A protein surface that sets greasy side chains beside charged ones poses an awkward chemical problem. A binder gains by shielding the nonpolar parts from water, but it pays for any polar group it buries without a partner. The site on this tyrosine-type recombinase/integrase from Pseudomonadota is such a surface, mixing leucines and a methionine with arginines and histidines across helices and loops.

The target sequence was: MDHLERERANSVRSRNARLSAIRVFLKYAAHEDLTALAVIERSLAVPQKRHDKPVLGYLTRPEVHAIINAPDPKTWAGRRDRALFAFLYNTGARVSEAINLQVGSVILETAPVVHLHGKGRKRRSVPLWNETARSLKRWGQDLRDRRADAYLFPNSSGGRLSRSSVRQRLDLAVNAAGRDVPSVMAKAISPHTFRHTTAMHLLQSGIDLTVIALWLGHEDTSTTSIYMEADIAMKEEALSRLQPVTATGVRYRPPDKLMHFLQSL

The starting design, a helical minibinder of 84 residues, was: MSETEREEKLENMELQIILLDYMLSNEEERKEIDIEYMMELIEKFIKRREKKMKRMKNEEAKKLYKRFIEYLRELYKKLKERRR

Backbone model:
Amino acid sequence: MDHLERERANSVRSRNARLSAIRVFLKYAAHEDLTALAVIERSLAVPQKRHDKPVLGYLTRPEVHAIINAPDPKTWAGRRDRALFAFLYNTGARVSEAINLQVGSVILETAPVVHLHGKGRKRRSVPLWNETARSLKRWGQDLRDRRADAYLFPNSSGGRLSRSSVRQRLDLAVNAAGRDVPSVMAKAISPHTFRHTTAMHLLQSGIDLTVIALWLGHEDTSTTSIYMEADIAMKEEALSRLQPVTATGVRYRPPDKLMHFLQSL
Amino acid sequence: MSETEREEKLENMELQIILLDYMLSNEEERKEIDIEYMMELIEKFIKRREKKMKRMKNEEAKKLYKRFIEYLRELYKKLKERRR
């Protein structure tokens, strides 16, 4: 065994150790004996008359909706932020992935999809709800620079948003959303909260943790070949089990009063 | 079903998701994860599960939980040392 095979063997062992930990975790999540034991243990619990609700680390659908639709649609930054937050929820993308995302990486036609590039050689494709695709199309009409290599979510100068800027814009949206949905004010919300929320909503909808791992960008680089369509199909089925939460349309030019009223429902 | 049982289930599901994301992320990607909340979820899980394991009848499940708790303790220690 030469040095190159020894290095590959060590890399395989490290990856297998991570996969083994994931398998233990997945067995915990899906193990019926553990579920049955948890039910038996709870059957001995005395019901509570009342108690404070816990503050969970993920968002409900109404909370997501309120935050996505909180940025001011009359401003350029507000329209960007609405599209950005809707994108973050649909995809579970990391902030680093979203701020580096280029116009050419989004395919908004039939079967809309985004191609995300993580650090290193990690790549994945995430299907978009038609509603998200429409929101991105509308936002795309506001972009000054529409070249394929331009940032999809730029700062006001056309450059890359910073993580701190995204955090600041999110904090503003959360504060505004708190008027309609006060529960968001009790939560420690960061841009990563969308990713956590997406994964939680998929899990609660019965999606297997293995599929959720693919969604979160934990794909082997070897899966980019002949299995890409199967991977997309699995993600599309998972997405169809969720009800979309997207930014509502921004008034650009109202067609007429009746159509505007129907769209506002 | 009690609110306490639903609450525990949701927190366990949150722990599953955050562990999955953490274990499969590199160092830079991990900076986006809420480590303080992750540590809180780990602490709650260990405390609840250790209390109940003494009465478990299924020895195979008990062994799996013991391995998982040891993993979580080691992870918690690493997270605490790296936290600032």
């Amino acid at each position: 065994m030469d040095h190159l095979e020894r290095e590959r063997a060590n890399s395989v062992r490290s990856r297998n150790a991570r996969l083994s930990a994931i398998r233990v975790f997945l067995k915990y999540a899906a193990h019926e004996d553990l579920t049955a034991l948890a039910v038996i243990e709870r059957s001995l619990a005395v019901p509570q008359k009342r108690h404070d609700k816990p503050v969970l680390g993920y968002l409900t659908r109404p909370e997501v909706h309120a935050i996505i639709n909180a940025p001011d649609p009359k401003t350029w930054a507000g329209r960007r932020d609405r599209a950005l937050f809707a994108f973050l929820y649909n995809t579970g993308a990391r902030v680093s992935e979203a701020i580096n995302l280029q116009v050419g990486s989004v395919i908004l036609e039939t079967a809309p999809v985004v191609h995300l590039h993580g650090k290193g050689r990690k790549r994945r494709s995430v299907p978009l709800w038609n509603e998200t695709a429409r929101s991105l199309k509308r936002w795309g009409q506001d972009l000054r620079d529409r070249r394929a290599d331009a940032y999809l979510f730029p700062n006001s100068s056309g450059g890359r948003l910073s993580r701190s800027s995204v955090r600041q814009r999110l904090d503003l949206a959360v504060n505004a959303a708190g008027r309609d949905v006060p529960s968001v004010m009790a939560k420690a919300i960061s841009p990563h909260t969308f990713r956590h929320t997406t994964a939680m909503h998929l899990l609660q909808s019965g999606i297997d943790l293995t599929v959720i791992a693919l969604w979160l960008g934990h794909e082997d680089t070897s899966t980019t070949s002949i299995y890409m369509e199967a991977d997309i199909a699995m993600k599309e089925e998972a997405l169809s089990r969720l009800q979309p939460v997207t930014a509502t349309g921004v008034r650009y030019r109202p067609p007429d009063k009746l159509m505007h009223f129907l769209q506002s429902l | 079903m009690s609110e306490t049982e639903r609450e525990e289930k949701l927190e366990n599901m949150e722990l599953q998701i955050i562990l999955l994301d953490y274990m499969l992320s590199n160092e830079e990607e991990r900076k986006e994860i809420d480590i303080e909340y992750m540590m809180e979820l780990i602490e709650k899980f260990i405390k609840r599960r250790e209390k109940k394991m003494k009465r478990m009848k299924n020895e195979e499940a008990k062994k799996l939980y013991k391995r998982f708790i040891e993993y979580l303790r080691e992870l918690y220690k690493k997270l605490k040392e790296r936290r600032r």

Plausible as they may be, the structures and binding effects here were all computed, not measured. Each variant was built on the running best, initially the starting design.

The first variant combined Glu3Ile and Glu14Lys, and was predicted to perform on a par with the start. Both positions lay in the binder's first helix. Glu3 had only grazed the target's His51, and Ile3 found no lasting partner. Glu14 had been much busier, hydrogen bonding to the target's His196 and the backbone of Gly57 and Tyr58, and resting against Met200. Lys14 kept none of this, but the binder adopted a different pose, which may have offset the loss. Neither change was kept.

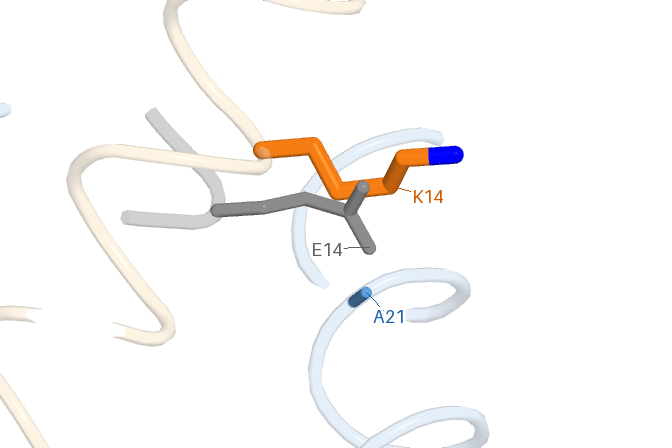
Glu14Lys near target Ala21, with the old binder laid onto the new pose, the old side chain in gray, the new one in orange and the target in blue. Each close-up shows one of several predicted models, with close polar atoms joined by dashes; the text goes by what most predictions agree on, which may be fewer bonds.

Per the model, Tyr71Glu probably boosted affinity for the target. Neither side chain at this position in the binder's fourth helix made a persistent contact with the target, so the contacts did not explain the gain. This variant became the running best.

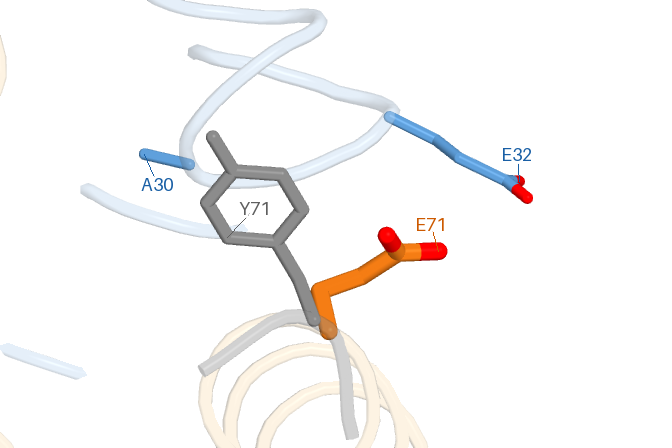
Tyr71Glu with target Ala30 and Glu32, the old binder superimposed on the new pose.

Met13Gln was predicted to be beneficial for binding. In the binder's first helix, Met13 had nestled against the target's Met200, Leu203 and Gln204. In a shifted pose, Gln13 still lay against Met200 and Leu203, and it formed a hydrogen bond to Gln204. Glutamine has about the reach of methionine but ends in an amide, which probably suited a spot where nonpolar surface met a polar side chain. The change was carried forward alongside Glu71.

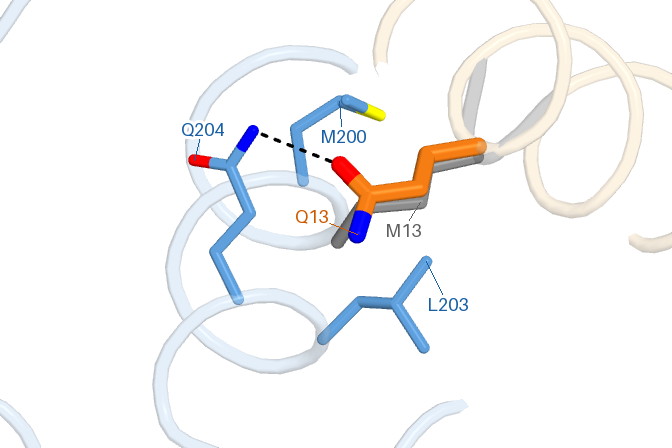
Met13Gln with target Met200, Leu203 and Gln204, the old binder laid onto the new pose.

With Arg49Asn, binding was expected to stay level with the running best. Neither residue engaged the target steadily from this position in the third helix. The pose moved, bringing the binder's Lys78 near the target's Arg18, but these like charges carried no evident net cost. Arg49 stayed.

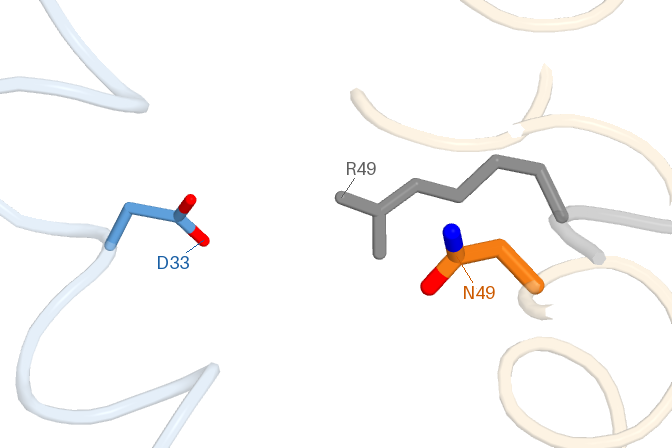
Arg49Asn, shown with target Asp33.

Judged against the running best, Asp21Tyr conferred greatly diminished binding in the model. From the first helix, Asp21 had formed salt bridges with the target's Arg94 and Arg195 and hydrogen bonds with His192 and His218. With tyrosine there, the binder could not be placed reliably. A compact carboxylate fits well among positive charges and hydrogen bond donors, and a bulky neutral ring presumably could not stand in for it. The change was dropped.

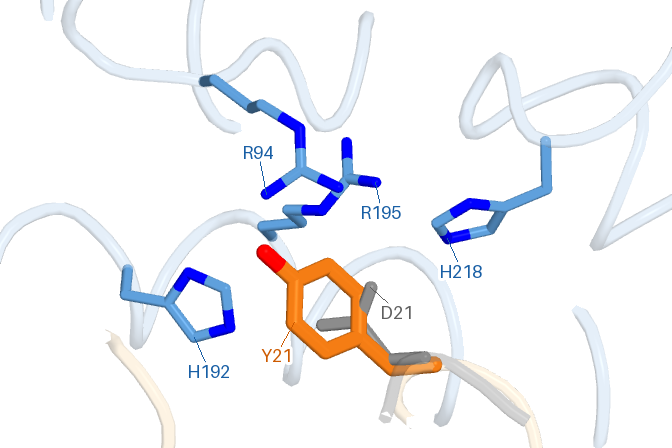
Asp21Tyr laid onto the earlier design's pose, among target Arg94, His192, Arg195 and His218.

Against the target, the Lys9Glu form was predicted to perform about as well as the running best. This charge reversal in the first helix involved no stable target contact before or after. The binder shifted and its Glu7 came to rest against the target's Lys53, without apparent benefit, so Lys9 was retained.

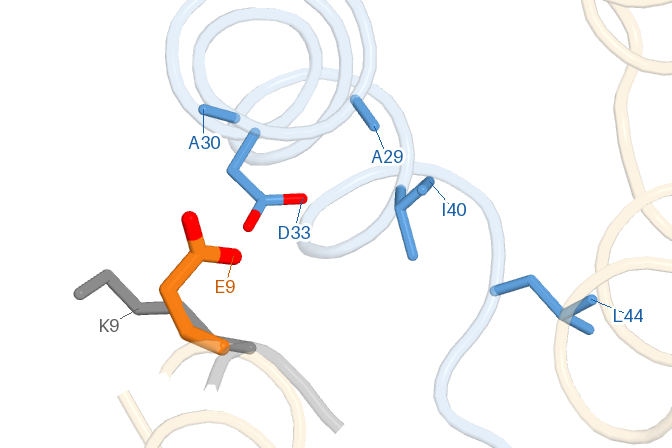
Lys9Glu, shown with target Ala29, Ala30, Asp33, Ile40 and Leu44.

Together, Met23Tyr and Ala61Met probably did not alter affinity, according to the model. Met23, in the binder's first helix, had brushed the target's Arg18 and Ala21, while Ala61, in the fourth, had sat against the target's Tyr28. The pose shifted and neither larger side chain found a steady partner, suggesting that the old contacts were minor or easily compensated. Both changes were left behind.

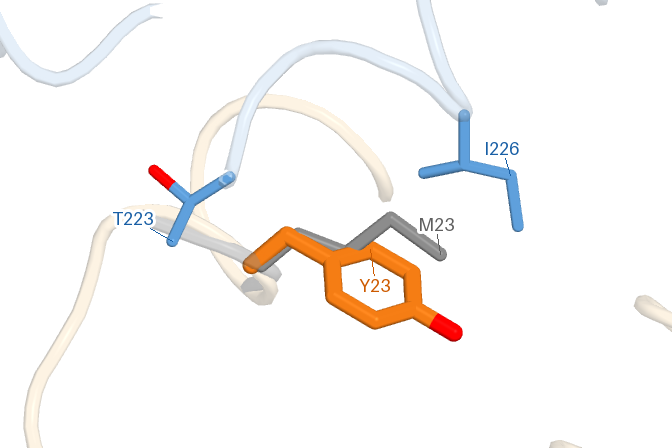
Met23Tyr near target Thr223 and Ile226, the old binder overlaid on the new pose.

For predicted binding, Glu29Tyr was very harmful. Glu29, in the binder's second helix, had lain along the target's Arg94 and formed a salt bridge with it. The variant yielded no trustworthy pose. Tyrosine can stack against arginine but cannot supply an opposite charge, so the lost salt bridge was a likely cause, perhaps compounded by the ring's bulk. Glu29 remained.

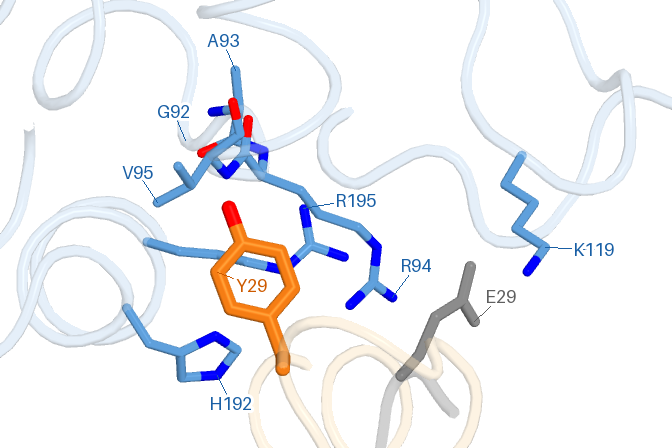
Glu29Tyr laid onto the earlier design's pose, with target residues including Arg94, Lys119, His192 and Arg195.

Once Asn12Lys and Met23Leu were introduced, binding was expected to match that of the running best. Both lay in the first helix, where Asn12 had lacked a regular partner and Met23 had made only glancing contact. In a shifted pose, Lys12 leaned on the target's Met234 and Leu23 on its Tyr227. New packing evidently did not guarantee a better design, and the pair was not adopted.

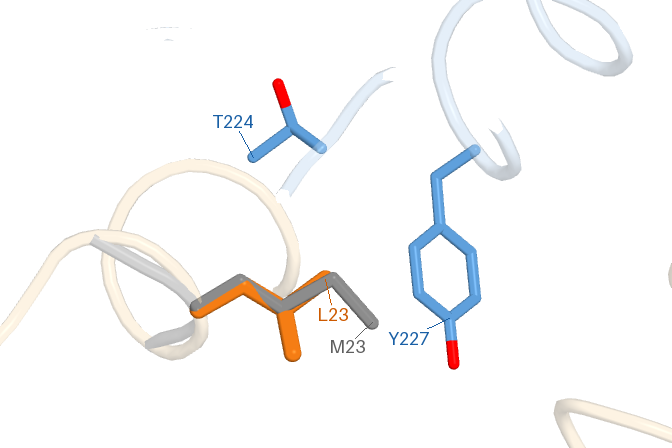
Met23Leu with target Thr224 and Tyr227, the old binder laid onto the new pose.

Compared with the running best, Ile18Gln plus Glu32Leu conferred far weaker predicted binding. Ile18, in the binder's first helix, had only skimmed the target's His196. Glu32, in the second, had formed a salt bridge with the target's Arg163 and pressed against His192. No dependable arrangement emerged for the variant. The lost charge was the more obvious suspect, but this pair alone could not assign the blame. Neither change was carried forward.

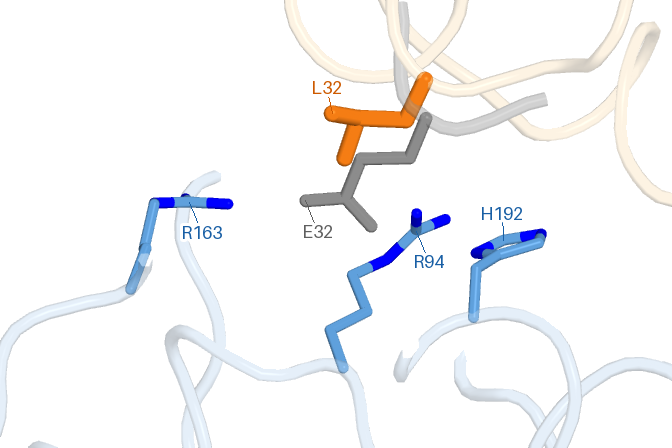
Glu32Leu laid onto the earlier design's pose, beside target Arg94, Arg163 and His192.

The form carrying only Glu32Leu performed far worse than the running best in the model. Leu32 still touched the target's His192, but the salt bridge to Arg163 was gone. The pose also shifted, and the binder's Ser25 lost its hydrogen bond to the target's Arg94. This change was therefore enough for a large predicted loss without Ile18Gln, probably because nonpolar contact could not replace the charge pairing. The binder kept Glu32.

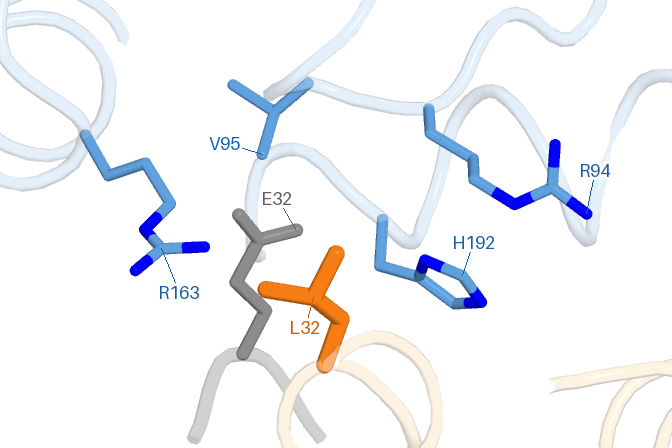
Glu32Leu with target Arg94, Val95, Arg163 and His192.

Per the model, Glu3Ile by itself probably left affinity unchanged. The pose moved, but neither residue, near the beginning of the first helix, held on to the target. This suggested that Glu3Ile had not been masking a large penalty from Glu14Lys in the first variant. The running best stood.

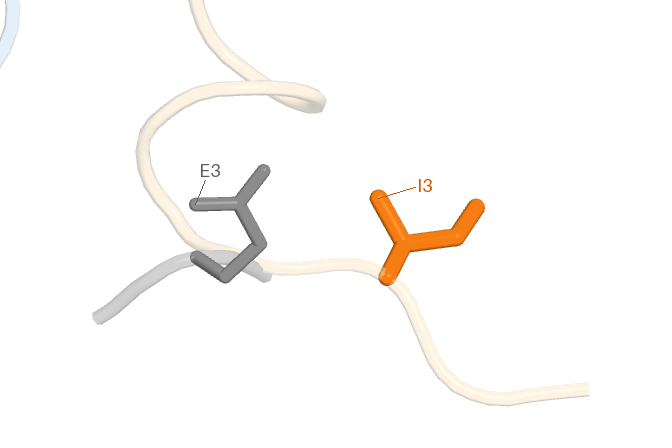
Glu3Ile, with the old binder laid onto the new pose and no target residue close enough to draw.

Asp21Thr was severely harmful to predicted binding. It removed the carboxylate that had paired with the target's Arg94 and Arg195 and hydrogen bonded to His192 and His218, and the binder's placement became uncertain. Threonine is small and can form hydrogen bonds, so bulk alone could not account for both results at position 21. The missing negative charge was the simplest shared explanation, and Asp21 was retained.

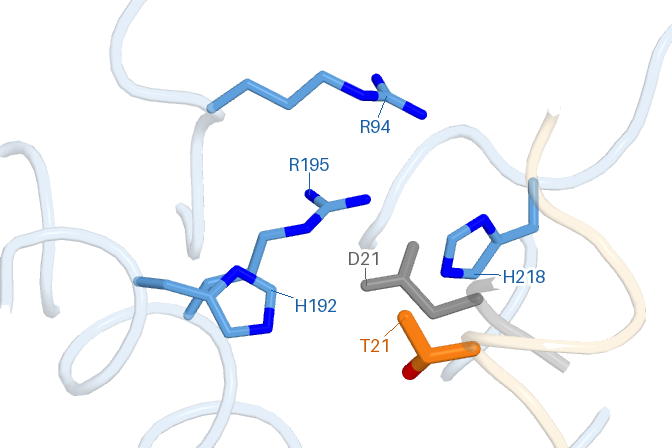
Asp21Thr among target Arg94, His192, Arg195 and His218.

With Leu10Ile and Leu64Arg together, binding was expected to increase relative to the running best. In the binder's first helix, Leu10 had rested on the target's Leu56, whereas Ile10 met Tyr58 in a shifted pose. In the fourth helix, Leu64 had scarcely reached the target's Val24, and Arg64 had no consistent partner. Isoleucine's shape may have suited the aromatic ring, or arginine may have suited a position facing water, but neither change was tested alone. Both were kept.

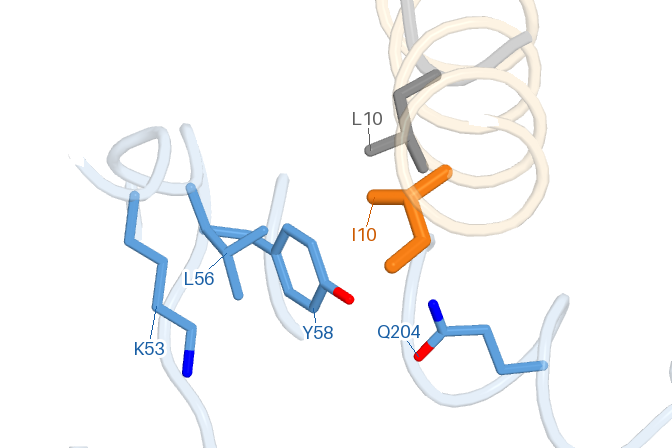
Leu10Ile with target Lys53, Leu56, Tyr58 and Gln204.

That variant was the best overall, carrying Leu10Ile, Met13Gln, Leu64Arg and Tyr71Glu. It was predicted to bind far better than the start, and its interface was modelled with confidence.

Its sequence was: MSETEREEKIENQELQIILLDYMLSNEEERKEIDIEYMMELIEKFIKRREKKMKRMKNEEAKKRYKRFIEELRELYKKLKERRR

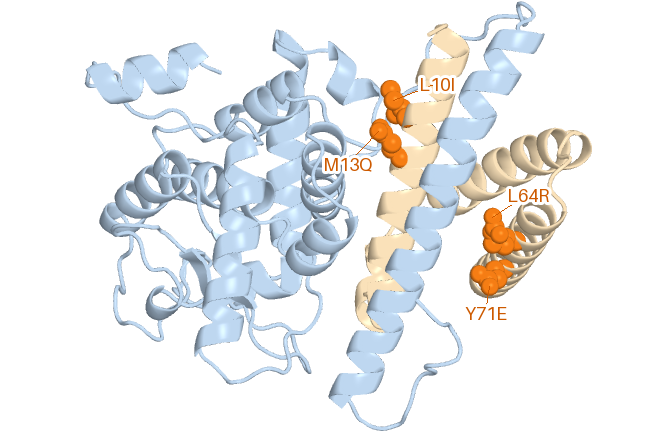
The whole final complex, with the target in pale blue, the binder in pale orange and the side chains that differ from the start as orange spheres.

Above all, the predictions favored acidic binder residues facing the target's arginines. In the final complex, Asp21 paired with Arg195, Glu29 with Arg94 and Arg121, and Glu32 with Arg163. They also favored glutamine over methionine at binder position 13, where it could lie against the target's Met200 and Leu203 while hydrogen bonding to Gln204. Ile10, against the target's Tyr58, was favored jointly with Arg64, and Glu71 helped for reasons the contacts did not reveal.

Nonpolar packing came from the binder's Ile17, Leu20 and Leu24, which covered a target patch including Ala199, Met200, Leu203, Ile212, Ala213 and Leu216. Hydrophobic side chains looked appropriate there, though these positions were never varied. The binder's Glu14 hydrogen bonded to the target's Gly57 and His196, yet appeared replaceable in another pose, and the changes tried at binder positions 3, 9, 12, 23, 49 and 61 offered no clear gain. What the predictions warned against was giving up the acid at position 21, 29 or 32, where every neutral replacement tried brought a large loss in modelled binding.